Researcher: The target is the MmcQ protein from Oscillospiraceae: MTRDQIFAYVKEKYSTLPEYLWNSAPNYAVLRNTSNQKWYGIIMDIPENKVGLSGNEKIDVLIIKGKPDDIVHIVEMDGFAPAYHMNKKHWFAIILKHFTEQNKAVVTGLIDKSYQLSGK

The starting binder is a nanobody: EVQLQASGGGFVQPGGSLRLSCAASGSILGFEEVGWFRQAPGKEREFVSAIETGPSDNSYYADSVKGRFTISRDNSKNTVYLQMNSLRAEDTATYYCAPVEDGAYLSPPDYWGQGTQVTVSS

Here is the predicted structure of the unmutated complex.
Amino acid sequence: MTRDQIFAYVKEKYSTLPEYLWNSAPNYAVLRNTSNQKWYGIIMDIPENKVGLSGNEKIDVLIIKGKPDDIVHIVEMDGFAPAYHMNKKHWFAIILKHFTEQNKAVVTGLIDKSYQLSGK
Amino acid sequence: EVQLQASGGGFVQPGGSLRLSCAASGSILGFEEVGWFRQAPGKEREFVSAIETGPSDNSYYADSVKGRFTISRDNSKNTVYLQMNSLRAEDTATYYCAPVEDGAYLSPPDYWGQGTQVTVSS
């Protein structure tokens, strides 16, 4: 999956447009819940080794909320990792390039859960 | 608007200790977390530690300081503390405290009060 596919999904479903808050990280894109302005996602272009992969190529990761009990299991699965620059108890990373059109519903389902958690 | 001010820095030998204070101008209970960040010369600011200010006082640490630094708070004094033990040369930096929202340990774009200098040198 690409970041543009994520942006299209959240724009259609949640009216979210990405926000870019840092000059030093111009591609870091924040996703806010429109009802309360809480973050439910952030896309970062970071070196692969920041999410447990070999190499230093920049890749897109989507960092979203989850329940702490779920996160301890999710981060052990292929295509997932502990959060980077975000609280690791409440956030986890999705390595977007691991997901295809065939399994994109896994990612969109997790985005929906993150949005619901941001509303609490 | 509640403002945060860091203090307590100084010069210390490797292996030494310092305690930093982050004094708020009002109640810290309006924040989700209060965090410590540091910036060494020529480097970007980096996350050090954060503490929740609500009923739970869960604490979070960067890997580089786990086991050496302890964050704590006293809500009655509107103050957050960073106890720094086993200090190393690489801990030399200006230390800042700031509110943390949404669990985001990125450098906040909007608020950077004056920091307190910590210098660790043999």

How does it sit?

Modeller: Every structure and outcome here is computed, with no laboratory measurement behind it. Numbering is sequential along each chain, without an antibody scheme.

CDR3 makes most of the contacts. Binder D102 lies against target K38 and W39, forming a salt bridge to K38 and hydrogen bonds to the W39 backbone and, through its own backbone, to W91. Binder G103 and Y105 pair backbone to backbone with target N87 and H85, respectively. Y105 also rests on target M86 and N87, hydrogen bonding to the latter.

Binder A104 touches target W39 and M86, L106 nestles among target W22, Y28, M44 and H85, and the S107 backbone hydrogen bonds to target W22. Outside CDR3, binder E32 pairs with target K38, and framework Y60 leans on target N87 and K89. This design is our first reference.

Researcher: Is the binder weaker or stronger with D102P and Y105S?

Modeller: Much weaker, by prediction, with no reliable placement on the target. Proline removes the charge facing target K38, and serine removes the ring covering target M86 and N87. Either loss could be responsible.

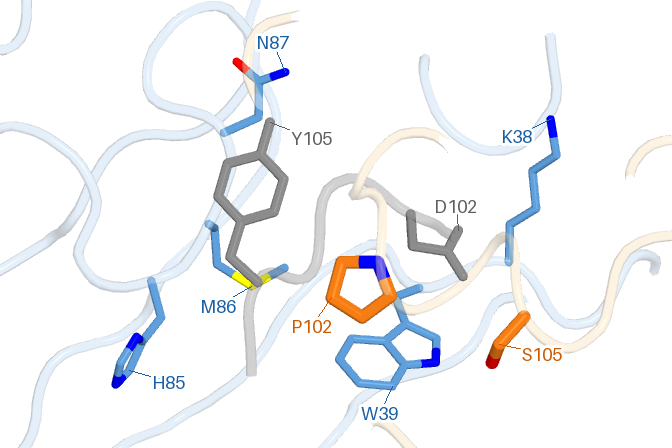
D102P and Y105S near target K38, W39, H85, M86 and N87, with old side chains gray, new ones orange and target residues blue. Here and below, any dashes link polar atoms that lie close in one sampled model; the text goes by what most predictions agree on, which may be fewer bonds.

Researcher: How do D102Q and L106Q affect the favourability of binding?

Modeller: It is predicted to fall sharply, and the complex becomes uncertain. Glutamine cannot form a salt bridge with target K38, and at binder 106 it brings a polar amide into largely aromatic, greasy surroundings.

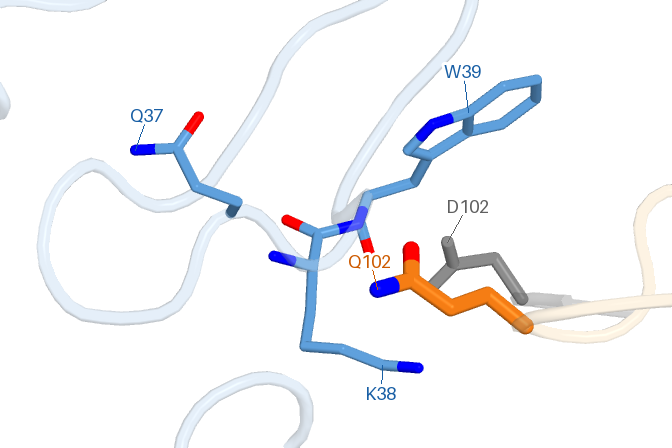
D102Q laid onto the earlier design's pose, beside target Q37, K38 and W39.

Researcher: Are A104S and S107P tolerated without loss of affinity?

Modeller: Yes, predicted affinity even improves, so this becomes the reference. Binder S104 still touches target W39 and M86, and P107 keeps the backbone hydrogen bond to target W22. The unchanged contacts don't explain the gain, though proline may stiffen the loop in a useful shape.

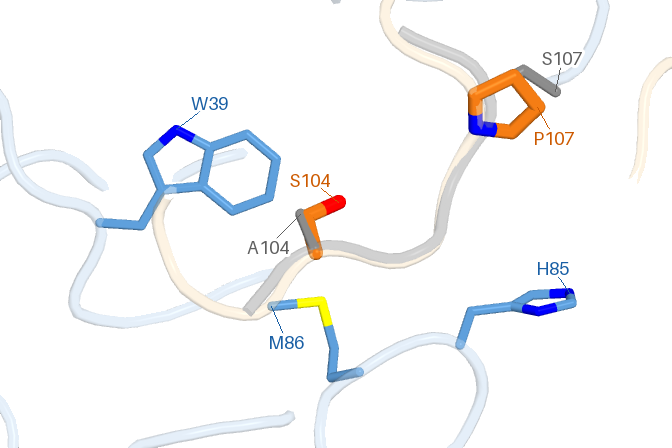
A104S and S107P with target W39, H85 and M86.

Researcher: Weaker or stronger with E32W and Y105N?

Modeller: Far weaker in the model, which finds no convincing fit. Tryptophan in CDR1 gives up a salt bridge to target K38, while asparagine offers much less surface than tyrosine to target M86 and N87.

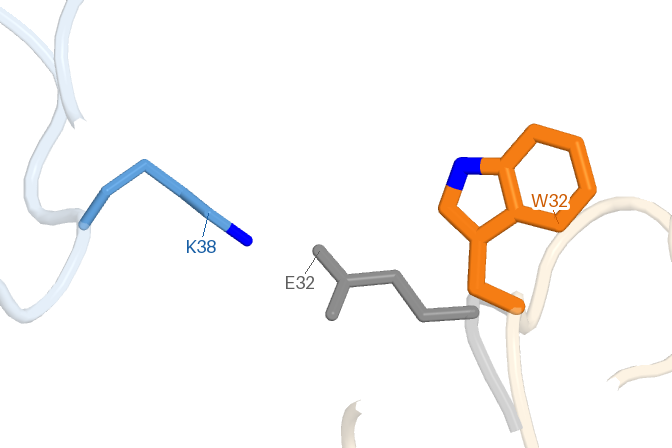
E32W laid onto the earlier design's pose, beside target K38.

Researcher: What happens to binding with E32D and G103Y?

Modeller: Its computed favourability goes down. The shorter D32 no longer holds target K38. Binder Y103 keeps the backbone bond to target N87 and adds packing against N87 and H90, while binder D102 gains a salt bridge to target K65. Those additions apparently don't offset the lost reach or the possible strain of replacing glycine.

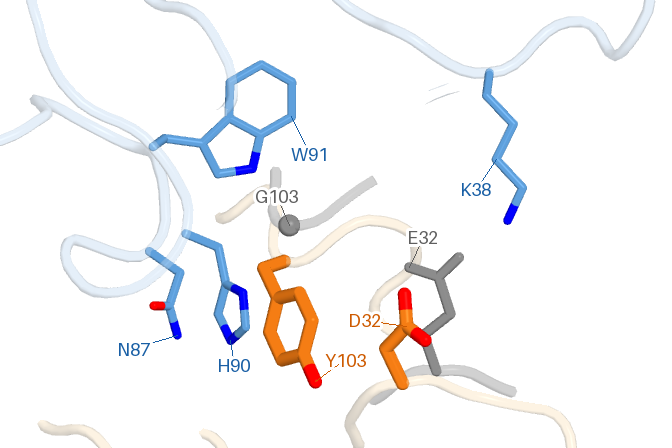
G103Y and E32D with target K38, N87, H90 and W91.

Researcher: Does affinity survive P109D and D110G?

Modeller: Yes, it is predicted to rise, and both changes join the reference. Binder P109 lay against target L21, whereas D109 touches target W22 and hydrogen bonds to the N23 backbone. Binder 110 has no lasting contact either way. The new bond is a plausible cause, but glycine could also help the loop settle.

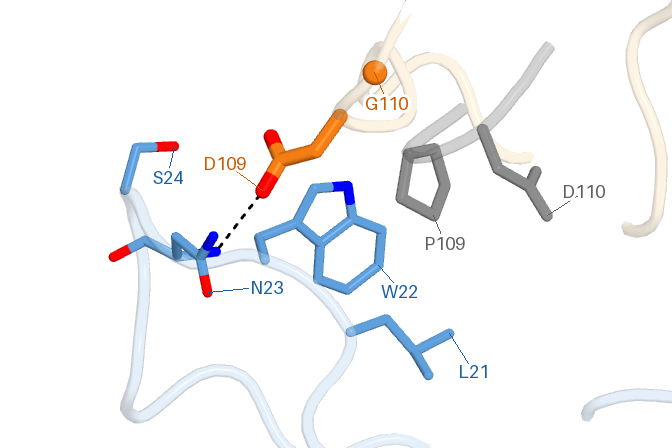
P109D and D110G with target L21, W22, N23 and S24.

Researcher: Stronger or weaker with G103H and D109L?

Modeller: Much weaker, the prediction says. Binder L109 contacts target L21 and W22 but loses the bond to N23. Like tyrosine, H103 keeps its backbone bond and touches target N87 and H90, and binder D102 again reaches target K65. Binder Y105 slips off target M86, so bulk at 103 may displace the loop.

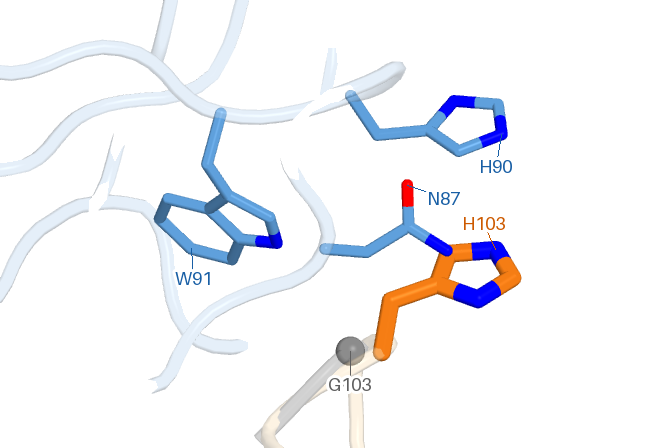
G103H with target N87, H90 and W91.

Researcher: How is binding affected by Y105S and D109G?

Modeller: It becomes far less favourable in the model, with no dependable pose. The ring over target M86 and N87 disappears, along with the carboxylate suited to the target N23 backbone.

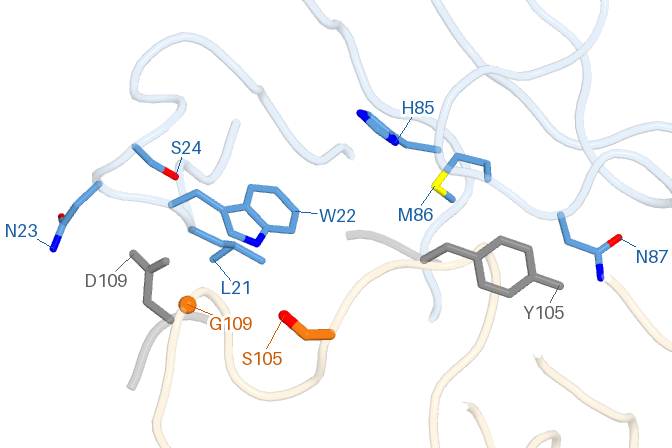
Y105S and D109G laid onto the earlier design's pose, near target L21 to S24 and H85 to N87.

Researcher: Are S104D and Y105S tolerated?

Modeller: No, predicted affinity drops steeply and the binder's position is unresolved. Aspartate would put a charge against the nonpolar target W39 and M86. Its own cost is unclear, because every variant carrying Y105S has fared this badly.

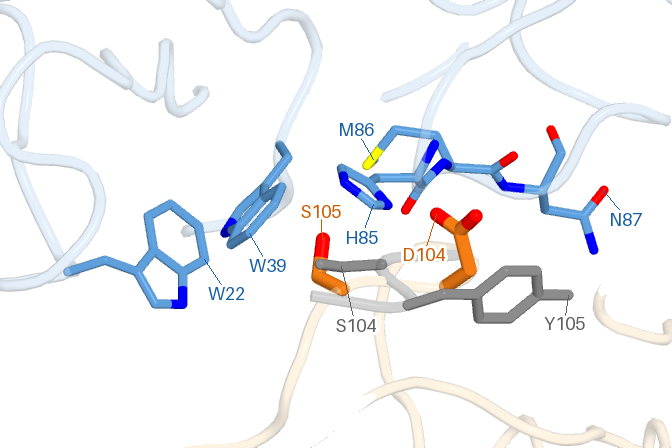
Y105S and S104D laid onto the earlier design's pose, near target W22, W39, H85, M86 and N87.

Researcher: Weaker or stronger with E33W and S104M?

Modeller: Predicted to be far weaker, again without a trustworthy complex. Binder E33 only grazed target N87, and S104 fitted against target W39 and M86. Both replacements are larger, so crowding is a reasonable guess.

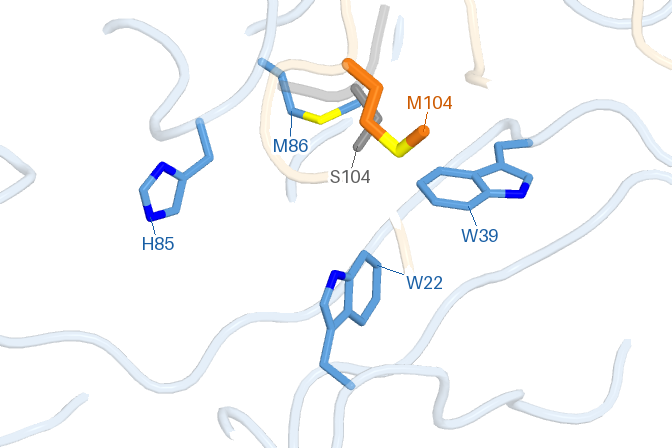
S104M with target W22, W39, H85 and M86.

Researcher: What do S104I and L106W do to the favourability of binding?

Modeller: It drops heavily in the prediction. Binder I104 still meets target W39 and M86. W106 retains target W22, Y28 and H85 and adds a backbone bond to H85, but loses M44. Binder D102 gains target K65 while losing its packing and hydrogen bond with W39. The extra bulk seems to lever the loop out of place.

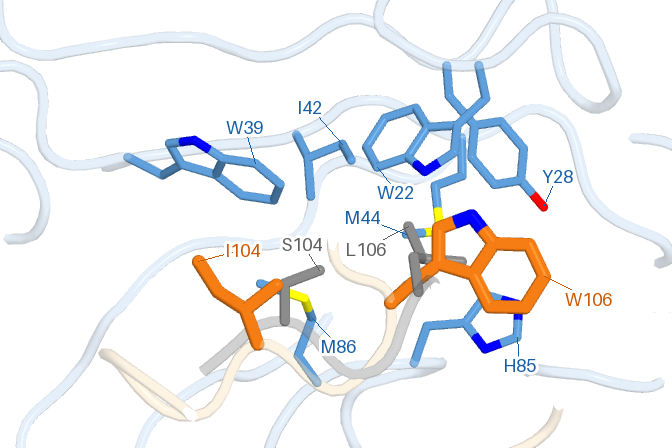
L106W and S104I with target W22, Y28, W39, I42, M44, H85 and M86.

Researcher: Can the binder take D102K and G103S without losing affinity?

Modeller: No, the expected loss is large, and no credible pose emerges. Lysine puts a positive charge where aspartate paired with target K38, which probably repels. Serine also restricts the backbone that bonds to target N87.

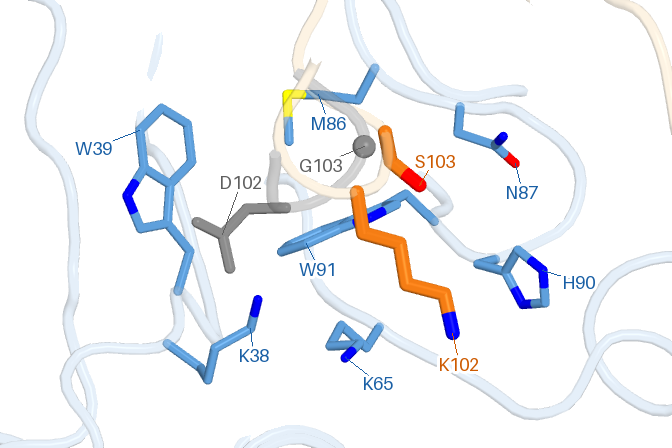
D102K and G103S laid onto the earlier design's pose, near target K38, W39, K65, M86, N87, H90 and W91.

Researcher: Weaker or stronger with N58D and V100I?

Modeller: Stronger, by prediction, making this the reference. In CDR2, N58 only brushed target K89, whereas D58 forms a salt bridge with it. Binder E52 now pairs with K89 too, and binder E33 hydrogen bonds to target N87. Charge matching is the likely reason, although binder 100, without steady target contact before or after, could contribute indirectly.

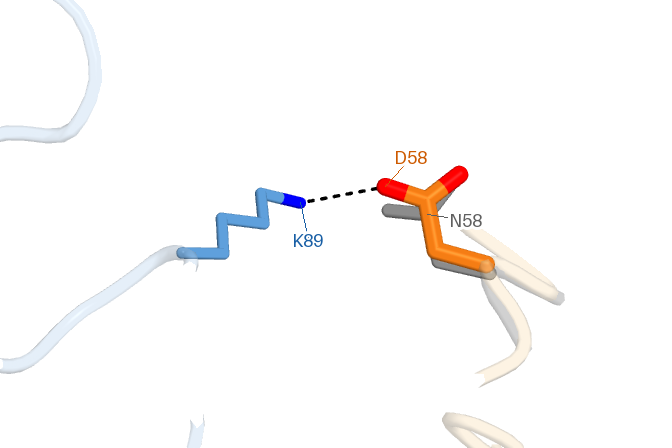
N58D with target K89.

Researcher: How does binding respond to D102S and L106M?

Modeller: Modelled favourability goes down. Binder M106 keeps all of leucine's partners. S102 retains the hydrogen bonds to target W39 and W91 but loses K38, the more obvious cost. New bonds from binder E52 to target H90, and from binder E101 to target R32 and W39, evidently don't compensate.

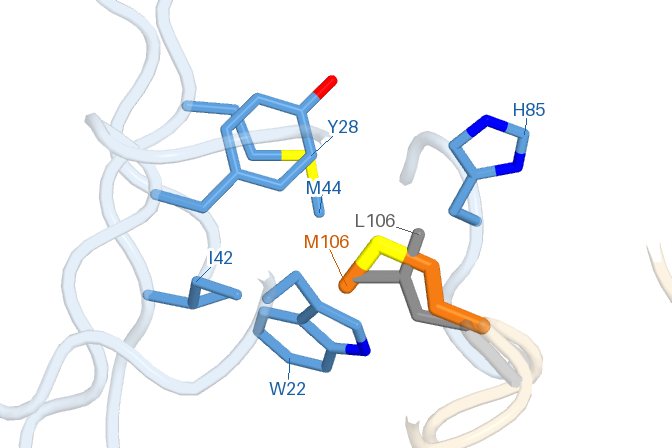
L106M with target W22, Y28, I42, M44 and H85.

Researcher: Are Y105R and L106Q tolerated?

Modeller: No, computed affinity falls a long way, and the docking is uncertain. A flexible, charged chain replaces the ring on target M86 and N87, and an amide replaces the leucine among target W22, Y28 and M44. Both plausibly spoil nonpolar packing.

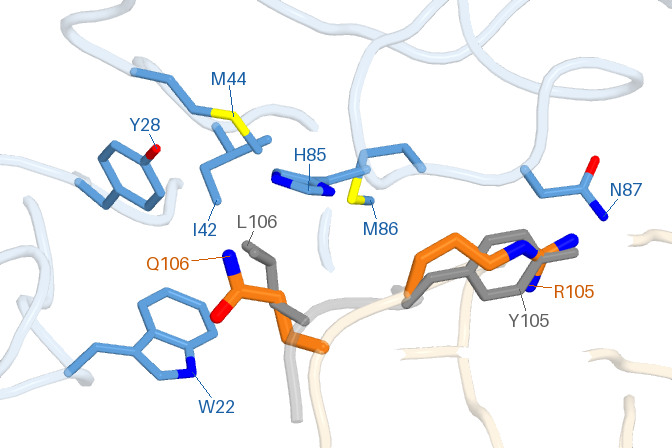
L106Q and Y105R laid onto the earlier design's pose, near target W22, Y28, I42, M44, H85, M86 and N87.

Researcher: Stronger or weaker with E101V and D109W?

Modeller: Much weaker, as modelled, with no settled binding position. In the reference, binder E101 forms a salt bridge with target K38, and D109 bonds to the target N23 backbone. These hydrophobic replacements lack the carboxylates behind both interactions.

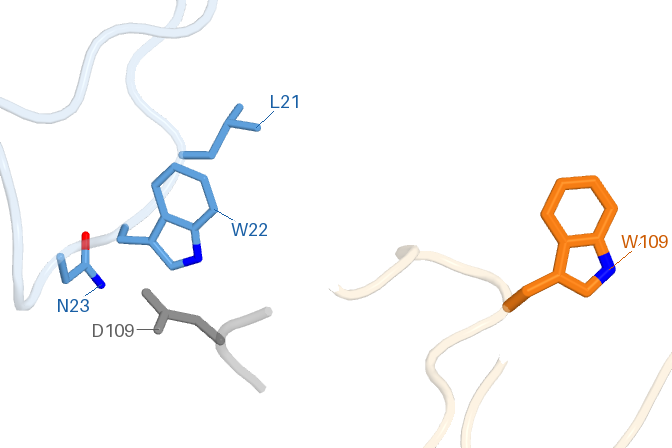
D109W laid onto the earlier design's pose, beside target L21, W22 and N23.

Researcher: How do Y105R and P107E affect favourability?

Modeller: It is predicted to fall greatly. The backbone bonds to target H85 and W22 survive, and binder R105 lies along target H85, M86 and N87, but tyrosine's hydrogen bond to N87 is gone. Binder S104 also loses target M86, L106 loses target M44, and E52 loses target K89, suggesting a looser fit throughout.

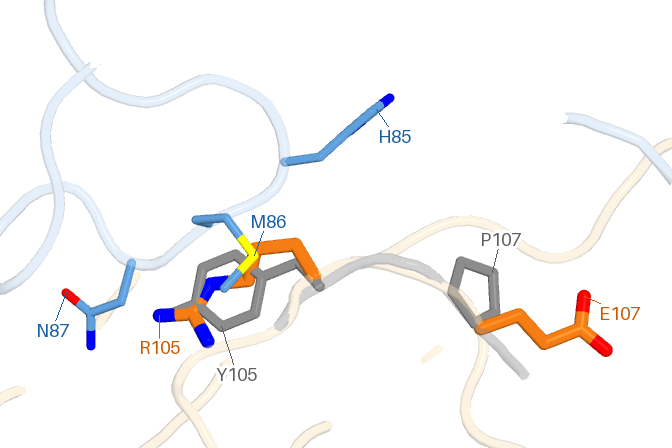
Y105R and P107E with target H85, M86 and N87.

Researcher: Is affinity kept with D58N and D109Y?

Modeller: No, the predicted loss is large. Binder N58 returns to skimming target K89 without a salt bridge, and Y109 trades the target N23 bond for contact with L21. Either could account for it.

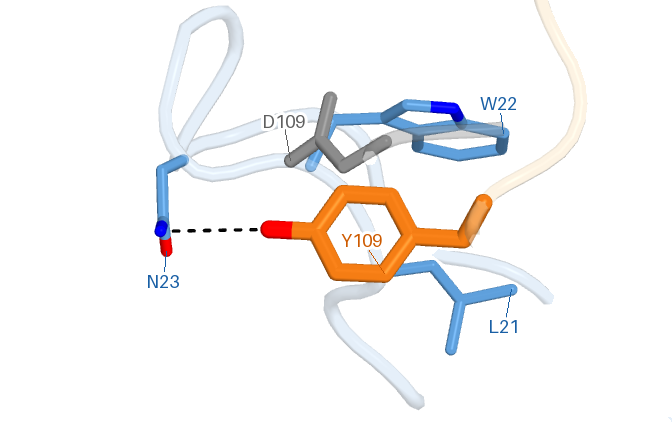
D109Y with target L21, W22 and N23.

Researcher: Which design comes out best overall?

Modeller: The one carrying N58D, V100I, A104S, S107P, P109D and D110G. It is predicted to bind far better than the start, with a confidently modelled interface.

Its sequence is: EVQLQASGGGFVQPGGSLRLSCAASGSILGFEEVGWFRQAPGKEREFVSAIETGPSDDSYYADSVKGRFTISRDNSKNTVYLQMNSLRAEDTATYYCAPIEDGSYLPPDGYWGQGTQVTVSS

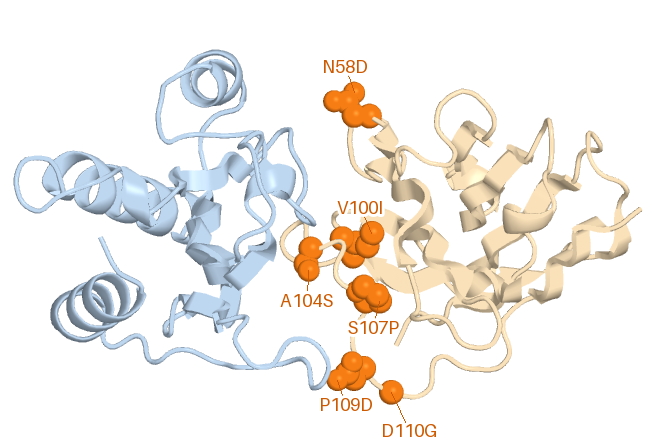
The whole final complex, with the target pale blue, the binder pale orange and side chains differing from the start as orange spheres.

Researcher: What does this target want from a binder?

Modeller: Changes came in pairs, so single-position lessons are inferences. The predictions favour a closely fitted CDR3 flanked by acidic side chains. Binder D102, E32 and E101 meet target K38, binder E52 and D58 meet target K89, and D109 bonds to the target N23 backbone.

Within the loop, they favour glycine at 103, a small residue such as serine at 104 against target W39 and M86, tyrosine at 105 over target M86 and N87, and leucine at 106 among target W22, Y28, M44 and H85. Proline at 107 suits the backbone bond to target W22.

They disfavour removing or reversing those negative charges, enlarging 103 or 104, replacing Y105, putting a polar or oversized residue at 106, and trading D109 for hydrophobic contact with target L21.